Shaping a nanobody against a DUF2283 protein

The starting design was a nanobody (VHH) that could not be placed with any certainty on its target, a bacterial DUF2283 domain-containing protein.

Target sequence: MKFTYDPEADAAYFRLSKTRPQAAVEVREGVILHVTEHDKIVGIEILDAKSRLPIPALMKSPVADGAHSH

Starting nanobody: QVQLVESGGGLVQAGGSLRLSCAASGRYSSKYPFGWYRQAPGKQRELVAAINRRGGTVYGDFVKGRFTISRGNAKNTVYLQMNSLSVEDTAVYYCAAWPFHLFDVEELLRFEFQYWGQGTQVTVSS

A model of the two together, with the target as the first chain:
């Protein structure tokens, strides 16, 4: 799982899988699921992310910035 | 979510011009990529143009520089300027949106659209 944050768009992305998505479904305003043809969730996109998520804490997480602990 | 309303369609003589507009509603619509698609009777729906949040554009091969997609200053309105129209451009034109904020414009073409407008008819007479 990887976390990224775009401060220009104020958008956060949780990449749950390496599989590339084929659709994006907005399930609530500003909450978007990236899915495959078989409805597997491969990513979650959050808009207005600074007001919804602990961005500083997530940026320090091992999953941010491509951290690769095993 | 997002609602899309097209306008600006109509009847025009060959060689003429039209400007289509798409008004998008929704809290985050200004962050979404948009596209114009068209469907003529008996044909499959085809891409006319797409534009991402950062202004990157892609056009269908048949456009050949005649059409220009753009966004309004508020970013929740999208335009299609259509010049040098011919009878082969007669179709229903649809505005569409992807519910995400980033990606190169080529990446957008892999995604299925979630939001579609109702369409606006463009008829080009000879």
């Amino acid at each position: 799982m990887k976390f990224t944050y775009d401060p220009e768009a104020d958008a956060a992305y949780f990449r749950l899988s390496k599989t590339r998505p084929q659709a994006a479904v907005e399930v609530r305003e500003g909450v978007i699921l990236h899915v495959t043809e078989h409805d597997k969730i491969v990513g979650i996109e959050i808009l207005d992310a600074k007001s919804r998520l602990p961005i500083p804490a997530l940026m320090k997480s091992p999953v941010a910035d491509g951290a690769h602990s095993h | 979510q997002v609602q899309l309303v097209e306008s600006g369609g109509g009847l025009v003589q060959a060689g003429g011009s039209l400007r289509l507009s798409c008004a998008a509603s929704g809290r985050y619509s200004s962050k979404y990529p948009f596209g114009w698609y068209r469907q003529a009777p008996g044909k499959q729906r085809e891409l006319v143009a797409a534009i991402n949040r950062r202004g990157g554009t892609v056009y269908g091969d048949f456009v050949k520089g005649r059409f220009t997609i753009s966004r309004g200053n508020a970013k929740n309105t999208v335009y299609l300027q259509m010049n040098s129209l011919s009878v082969e451009d007669t179709a229903v034109y649809y505005c569409a949106a992807w519910p995400f904020h980033l990606f190169d414009v080529e990446e957008l073409l892999r995604f299925e659209f979630q939001y579609w407008g109702q369409g606006t008819q463009v008829t080009v007479s000879s």

Every effect described here rests on how a structure prediction model rated the interface, so structures and outcomes alike were computed, not measured. Each variant was built on and compared with the template, meaning the best design up to that point. Residues are numbered sequentially along each chain, not by an antibody scheme, and belong to the nanobody unless marked as the target's.

1. Y28->A in CDR1 and R54->Y in CDR2 together came out behind in the prediction. One removed an aromatic ring and the other a positive charge, but with neither design reliably placed, the loss could not be traced to a contact or to either change.

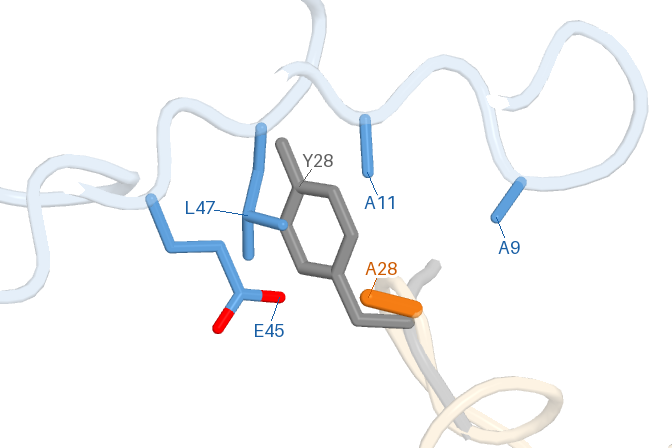
Y28->A with the old binder laid onto the new pose, showing the old side chain in gray, the new one in orange and target residues A9, A11, E45 and L47 in blue. Each close-up shows one of several predicted models, with close polar atoms joined by dashes; the text follows the consensus of the predictions, so the two can differ.

2. F100->H in CDR3 made little difference to the prediction. The histidine did have a defined position, lying against target H34 and hydrogen bonding to both it and target E45. A phenylalanine side chain cannot make such bonds, yet they brought no clear gain, and the starting design remained the template.

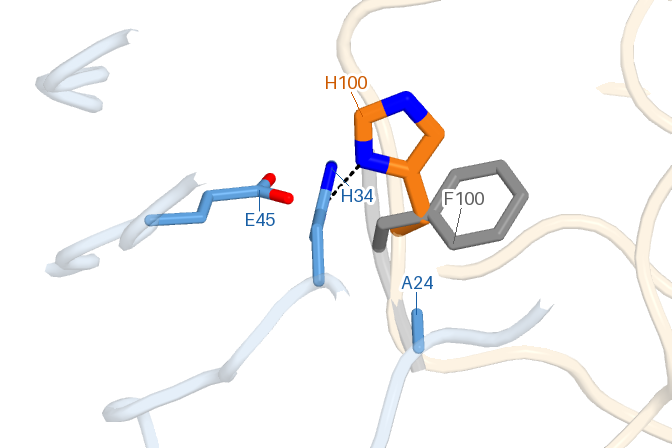
F100->H beside target A24, H34 and E45.

3. Y28->L was predicted to be harmful. Leucine kept some hydrophobic bulk in CDR1 but gave up the ring and hydroxyl. Either might have mattered, though the poses were too uncertain to show how.

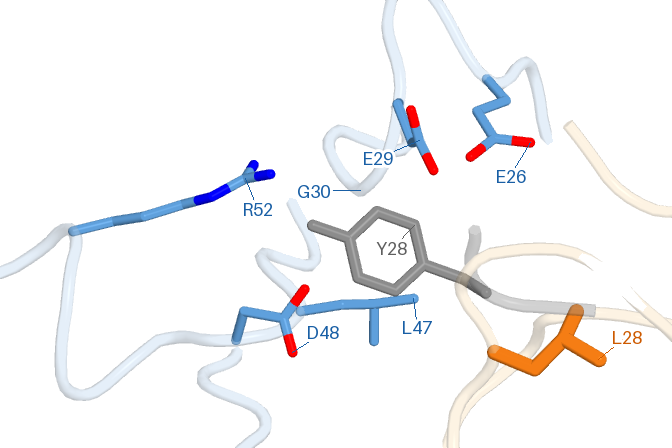
Y28->L among target E26, E29, G30, L47, D48 and R52.

4. Pairing Y32->N in CDR1 with Q114->P in CDR3 was expected to reduce affinity. The first replaced a broad ring with a small amide, and the second restricted the backbone. No dependable pose was available to explain the result, and the two effects could not be separated.

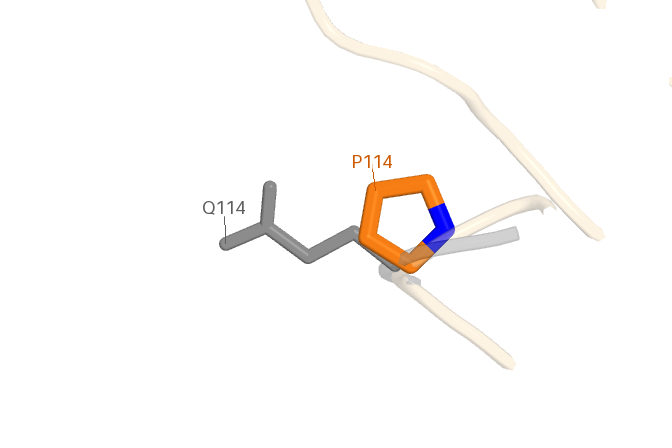
Q114->P with the old binder laid onto the new pose and no target residue close enough to draw.

5. H101->F in CDR3 was predicted to be harmless, but no more than that. Exchanging a polar ring for a nonpolar one left the nanobody's placement unresolved, and the change was not kept.

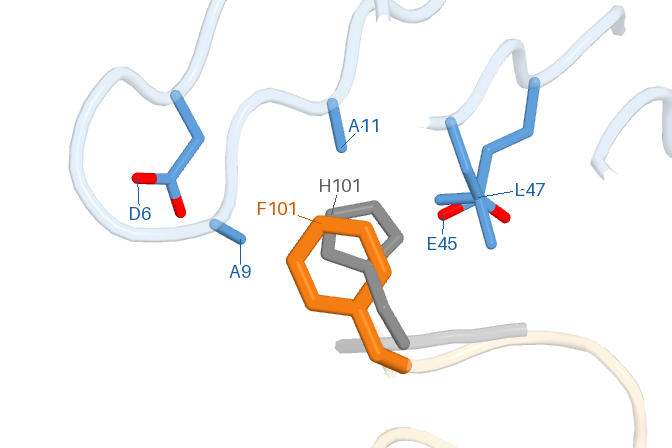
H101->F near target D6, A9, A11, E45 and L47.

6. With Y32->R, the nanobody was predicted to bind worse. A flexible, positively charged side chain was apparently a poor substitute for tyrosine, although there were no trustworthy contacts to say why.

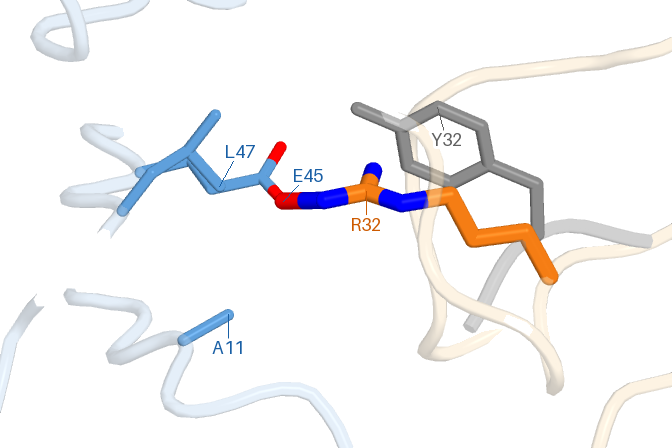
Y32->R near target A11, E45 and L47, with the old binder laid onto the new pose.

7. F100->S came out ahead in the prediction and became the template. The nanobody now had a defined pose, with the serine hydrogen bonding to H34 and E45 on the target's strands. Histidine had reached the same partners without a gain, so the advantage probably lay in being small as well as polar.

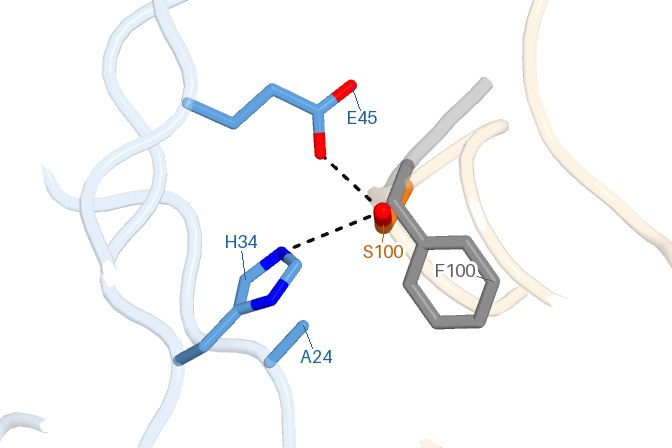
F100->S beside target A24, H34 and E45.

8. E112->P in CDR3 was predicted to be tolerated, with no real gain, and the template stayed as it was. The glutamate's backbone had hydrogen bonded to the backbone of target Q22. Proline, which has no backbone NH, rested against target A23 instead, and a salt bridge from E107 to target R20 disappeared. The gains and losses may simply have cancelled.

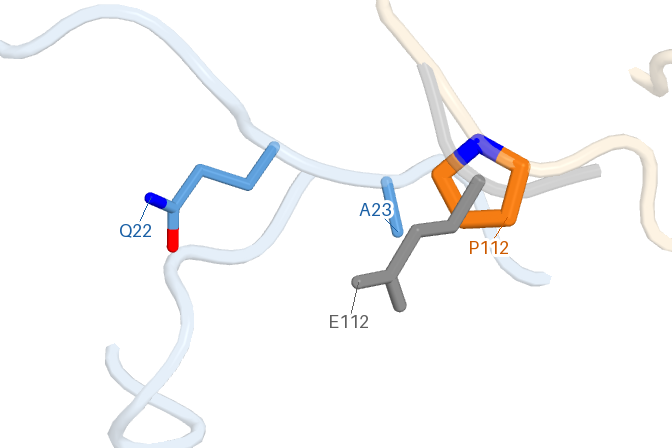
E112->P next to target Q22 and A23.

9. L102->H in CDR3 left the prediction about level and was not carried forward. Leucine had lain against target Y13 and E45, whereas histidine only grazed the latter. Q1 also lost its contact with target E29, and E107 its salt bridge to target R20. These thinner contacts did not explain the unchanged result.

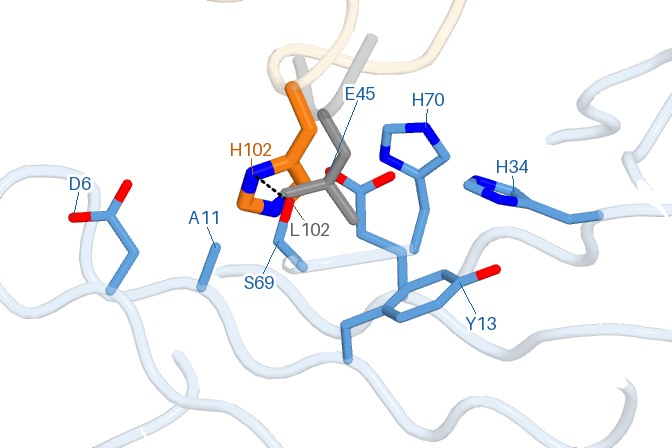
L102->H with target D6, A11, Y13, H34, E45, S69 and H70.

10. H101->A was expected to enhance affinity, and it joined S100 in the template. Histidine had touched target A9 and E45 and hydrogen bonded to the glutamate. Alanine bonded to that same glutamate through its backbone, which requires no large side chain. Nearby, L102 gained contact with target A11, although S100 lost its bond to target H34 and F103 its contact with target P21. Since histidine and phenylalanine had fared alike earlier, shedding the ring may have let the loop sit more comfortably.

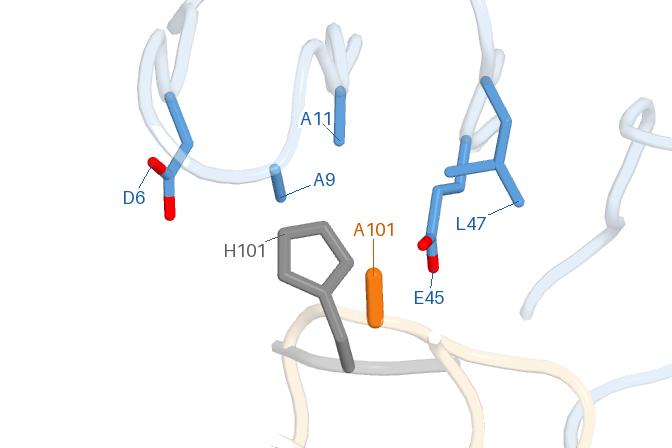
H101->A near target D6, A9, A11, E45 and L47.

11. P99->R in CDR3 was predicted to be severely damaging. Proline had fitted along the target strand at A24, V25 and E26, and arginine kept only the last of these. Q1 lost target E26 and E29, and Q114 lost target V25, while R27 gained a salt bridge to target E29. Arginine might look attractive beside a glutamate, but proline's compact, rigid shape seemed to matter much more.

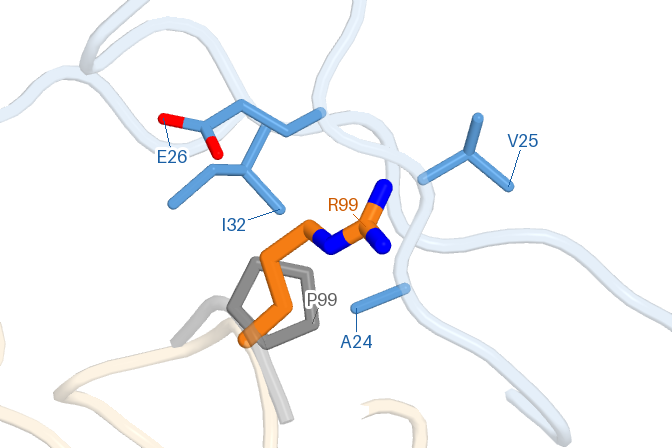
P99->R with target A24, V25, E26 and I32.

12. Y32->S fell far behind in the prediction. Tyrosine had done two jobs, hydrogen bonding to target E26 while nestling against target E26, I32 and L47. Serine made no lasting contact, presumably because its hydroxyl could not reach and it had no ring to cover the hydrophobic pair. Other contacts shifted too: Q1 and Y28 parted from target E29, and R27 came near the like-charged target R52.

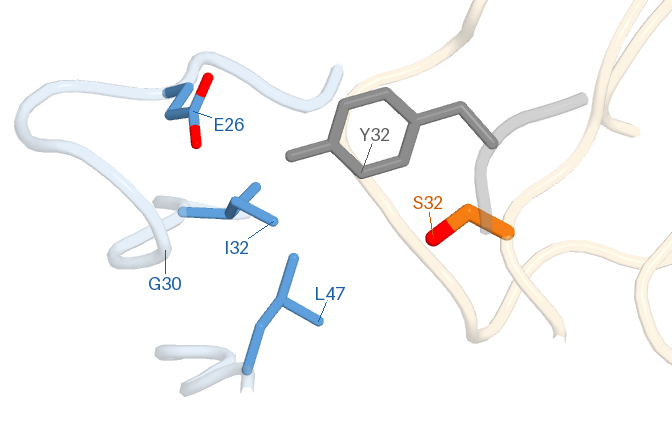
Y32->S among target E26, G30, I32 and L47.

13. W98->L and E112->P, both in CDR3, were together predicted to be helpful, and both entered the template. Tryptophan had only brushed target Q22 and A23, and leucine had no consistent partner there. Proline replaced the glutamate's faint touch on target Q22 with a firmer one on target A23. R27 gained contact with target E29 and Q114 with target E26, while P99 lost target A24. The proline alone had been neutral, but on an earlier template, so the credit belonged to the pair.

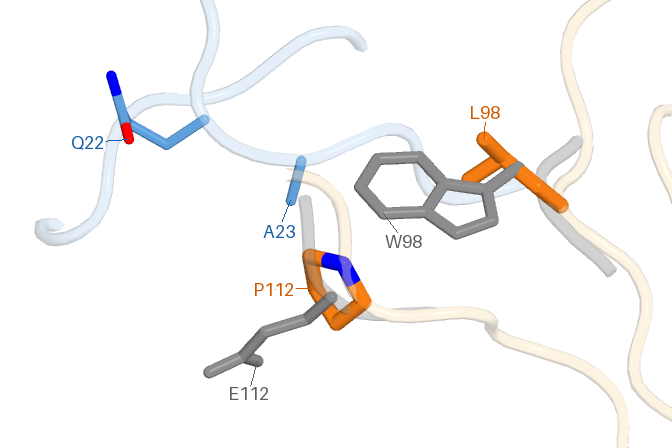
E112->P and W98->L with target Q22 and A23.

14. F111->Y in CDR3 was predicted to be harmless, without enough benefit to be kept. Both rings lay across target P21, Q22 and A23, and tyrosine added a hydrogen bond to the backbone of target P21. Such a bond can be worth little when it merely replaces one to water, which may have been the case here.

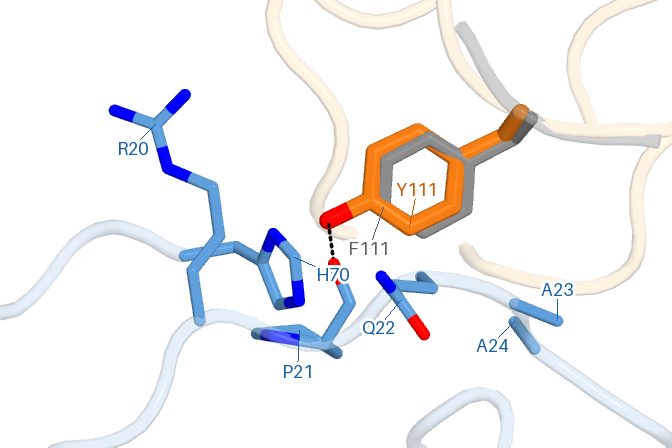
F111->Y with target R20, P21, Q22, A23, A24 and H70.

15. F111->V was predicted to bind better and became the template. Valine gave up the ring's contacts with target P21 and Q22, keeping only target A23. Elsewhere, K31 settled against target L47 and R110 against target R20, while Y32 drew away from target I32 and Q114 no longer pressed on target E26. With both aromatic residues doing less well, a compact side chain plausibly let its neighbours fit better.

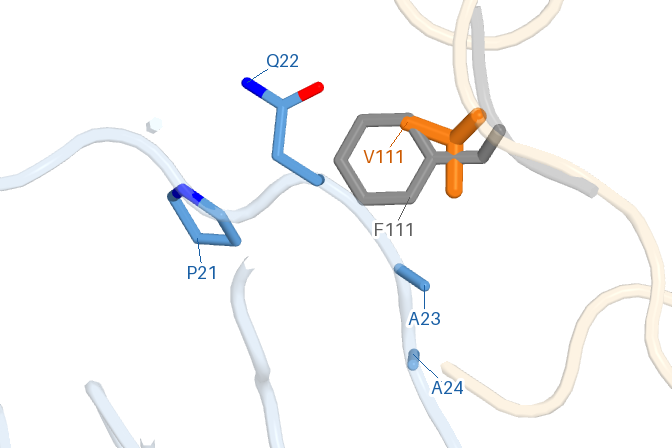
F111->V with target P21, Q22, A23 and A24.

16. Y32->L was expected to reduce affinity. Where tyrosine had leaned on target E26 and L47 and hydrogen bonded to the glutamate, leucine scarcely reached target L47. K31 lost its hold on that residue as well. Alongside the serine and arginine variants, this suggested that the position needed tyrosine's combination of ring, reach and hydroxyl.

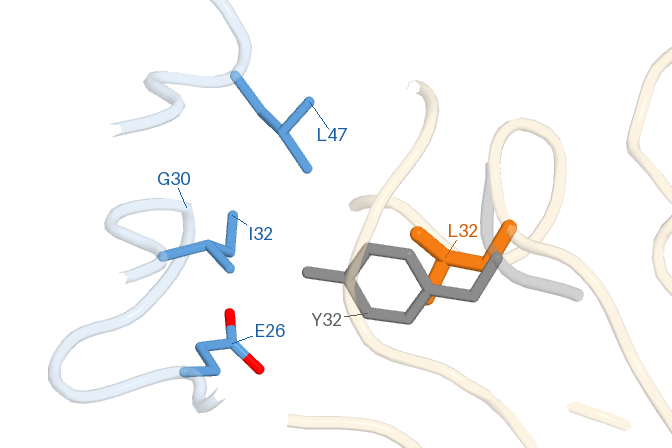
Y32->L among target E26, G30, I32 and L47.

17. With P99->Y, predicted binding was much worse. Both residues touched target E26, so the local contact did not account for the drop. The losses lay further off, between Q1 and target E26 and R28, and between K31 and target L47. As with arginine, a large residue without proline's backbone constraint may have disturbed how the whole nanobody sat.

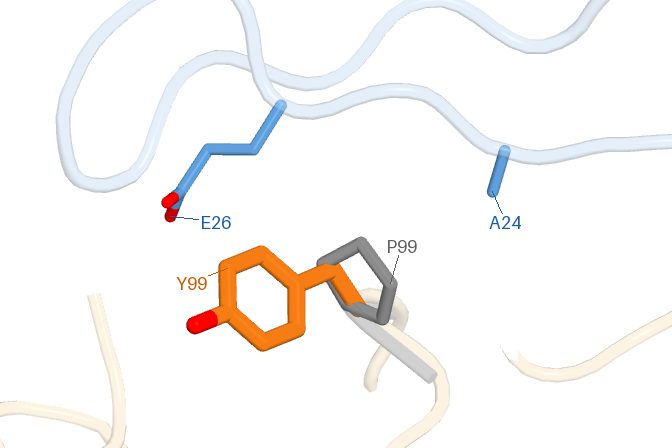
P99->Y beside target A24 and E26.

18. R27->L in CDR1, combined with L102->F, was predicted to be harmful. Arginine had formed a salt bridge with target D48 and lain against target E29, to which its backbone also hydrogen bonded. Leucine retained none of this. At 102, phenylalanine kept target A11, Y13 and E45 and added target D6 and A12, while Q1 and K31 lost contacts elsewhere. Losing the arginine was a plausible cause, but neither change was tested alone.

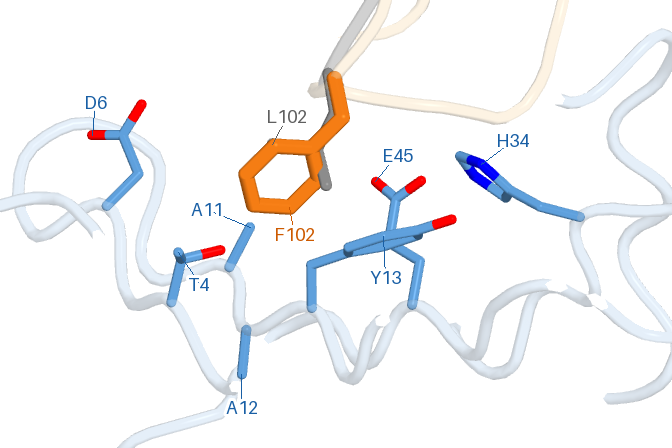
L102->F with target T4, D6, A11, A12, Y13, H34 and E45.

19. L102->P came out behind in the prediction. Proline left the leucine's patch of target A11, Y13 and E45 for target P21 and H34, with a backbone hydrogen bond to target R20. Y32 and P99 picked up contacts, but R53 lost its salt bridges to target D6 and E8, and K31 slipped off target L47. The constrained backbone probably redirected the loop and shifted the nanobody away from that acidic patch.

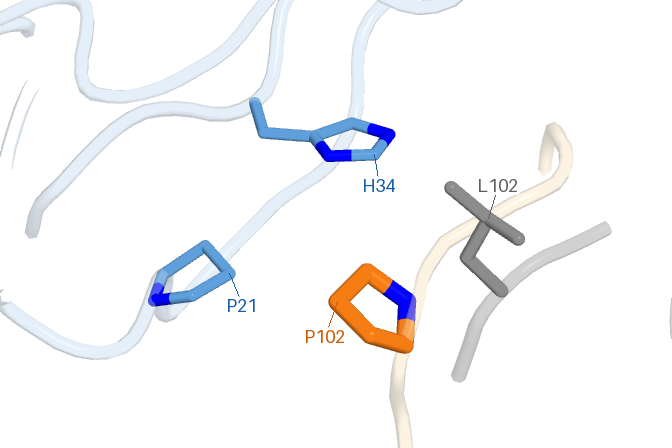
L102->P near target P21 and H34, with the old binder laid onto the new pose.

The best design overall was variant 15, which carried W98->L, F100->S, H101->A, F111->V and E112->P, all in CDR3. It came out far ahead of the starting design in the prediction, and its interface was modelled with confidence.

Final nanobody: QVQLVESGGGLVQAGGSLRLSCAASGRYSSKYPFGWYRQAPGKQRELVAAINRRGGTVYGDFVKGRFTISRGNAKNTVYLQMNSLSVEDTAVYYCAALPSALFDVEELLRVPFQYWGQGTQVTVSS

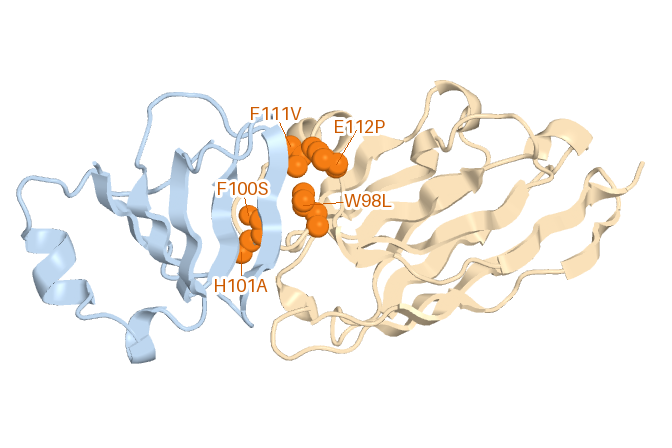
The whole final complex, with the target in pale blue, the nanobody in pale orange and the side chains that differ from the start as orange spheres.

Against this target, the predictions favored a CDR3 with compact residues at several points along the exposed strands. That meant proline at 99 against target E26, a small polar residue at 100 and a small one at 101, both hydrogen bonding to target E45. Leucine at 102 covered target A11 and Y13, and F103 lay against target P21, A24 and H34. Valine at 111 and proline at 112 met target A23, the proline being favored in combination with leucine at 98.

Outside CDR3, the predictions favored tyrosine at 32, spanning target E26 and L47, and at 28, where it hydrogen bonded to target D48 and R52 in the final model. Complementary charges completed that model: R27 paired with target D48, R53 and R54 with target D6 and E8, and CDR3's E107 with target R20, although none of these was changed in isolation.

The predictions weighed most heavily against bulky replacements for P99 and a side chain as small as serine at 32. Other substitutes for either CDR1 tyrosine were also disfavored, as was proline at 102. At 100, 101 and 111, rings were best avoided even when they offered hydrogen bonds, since smaller side chains were predicted to bind better.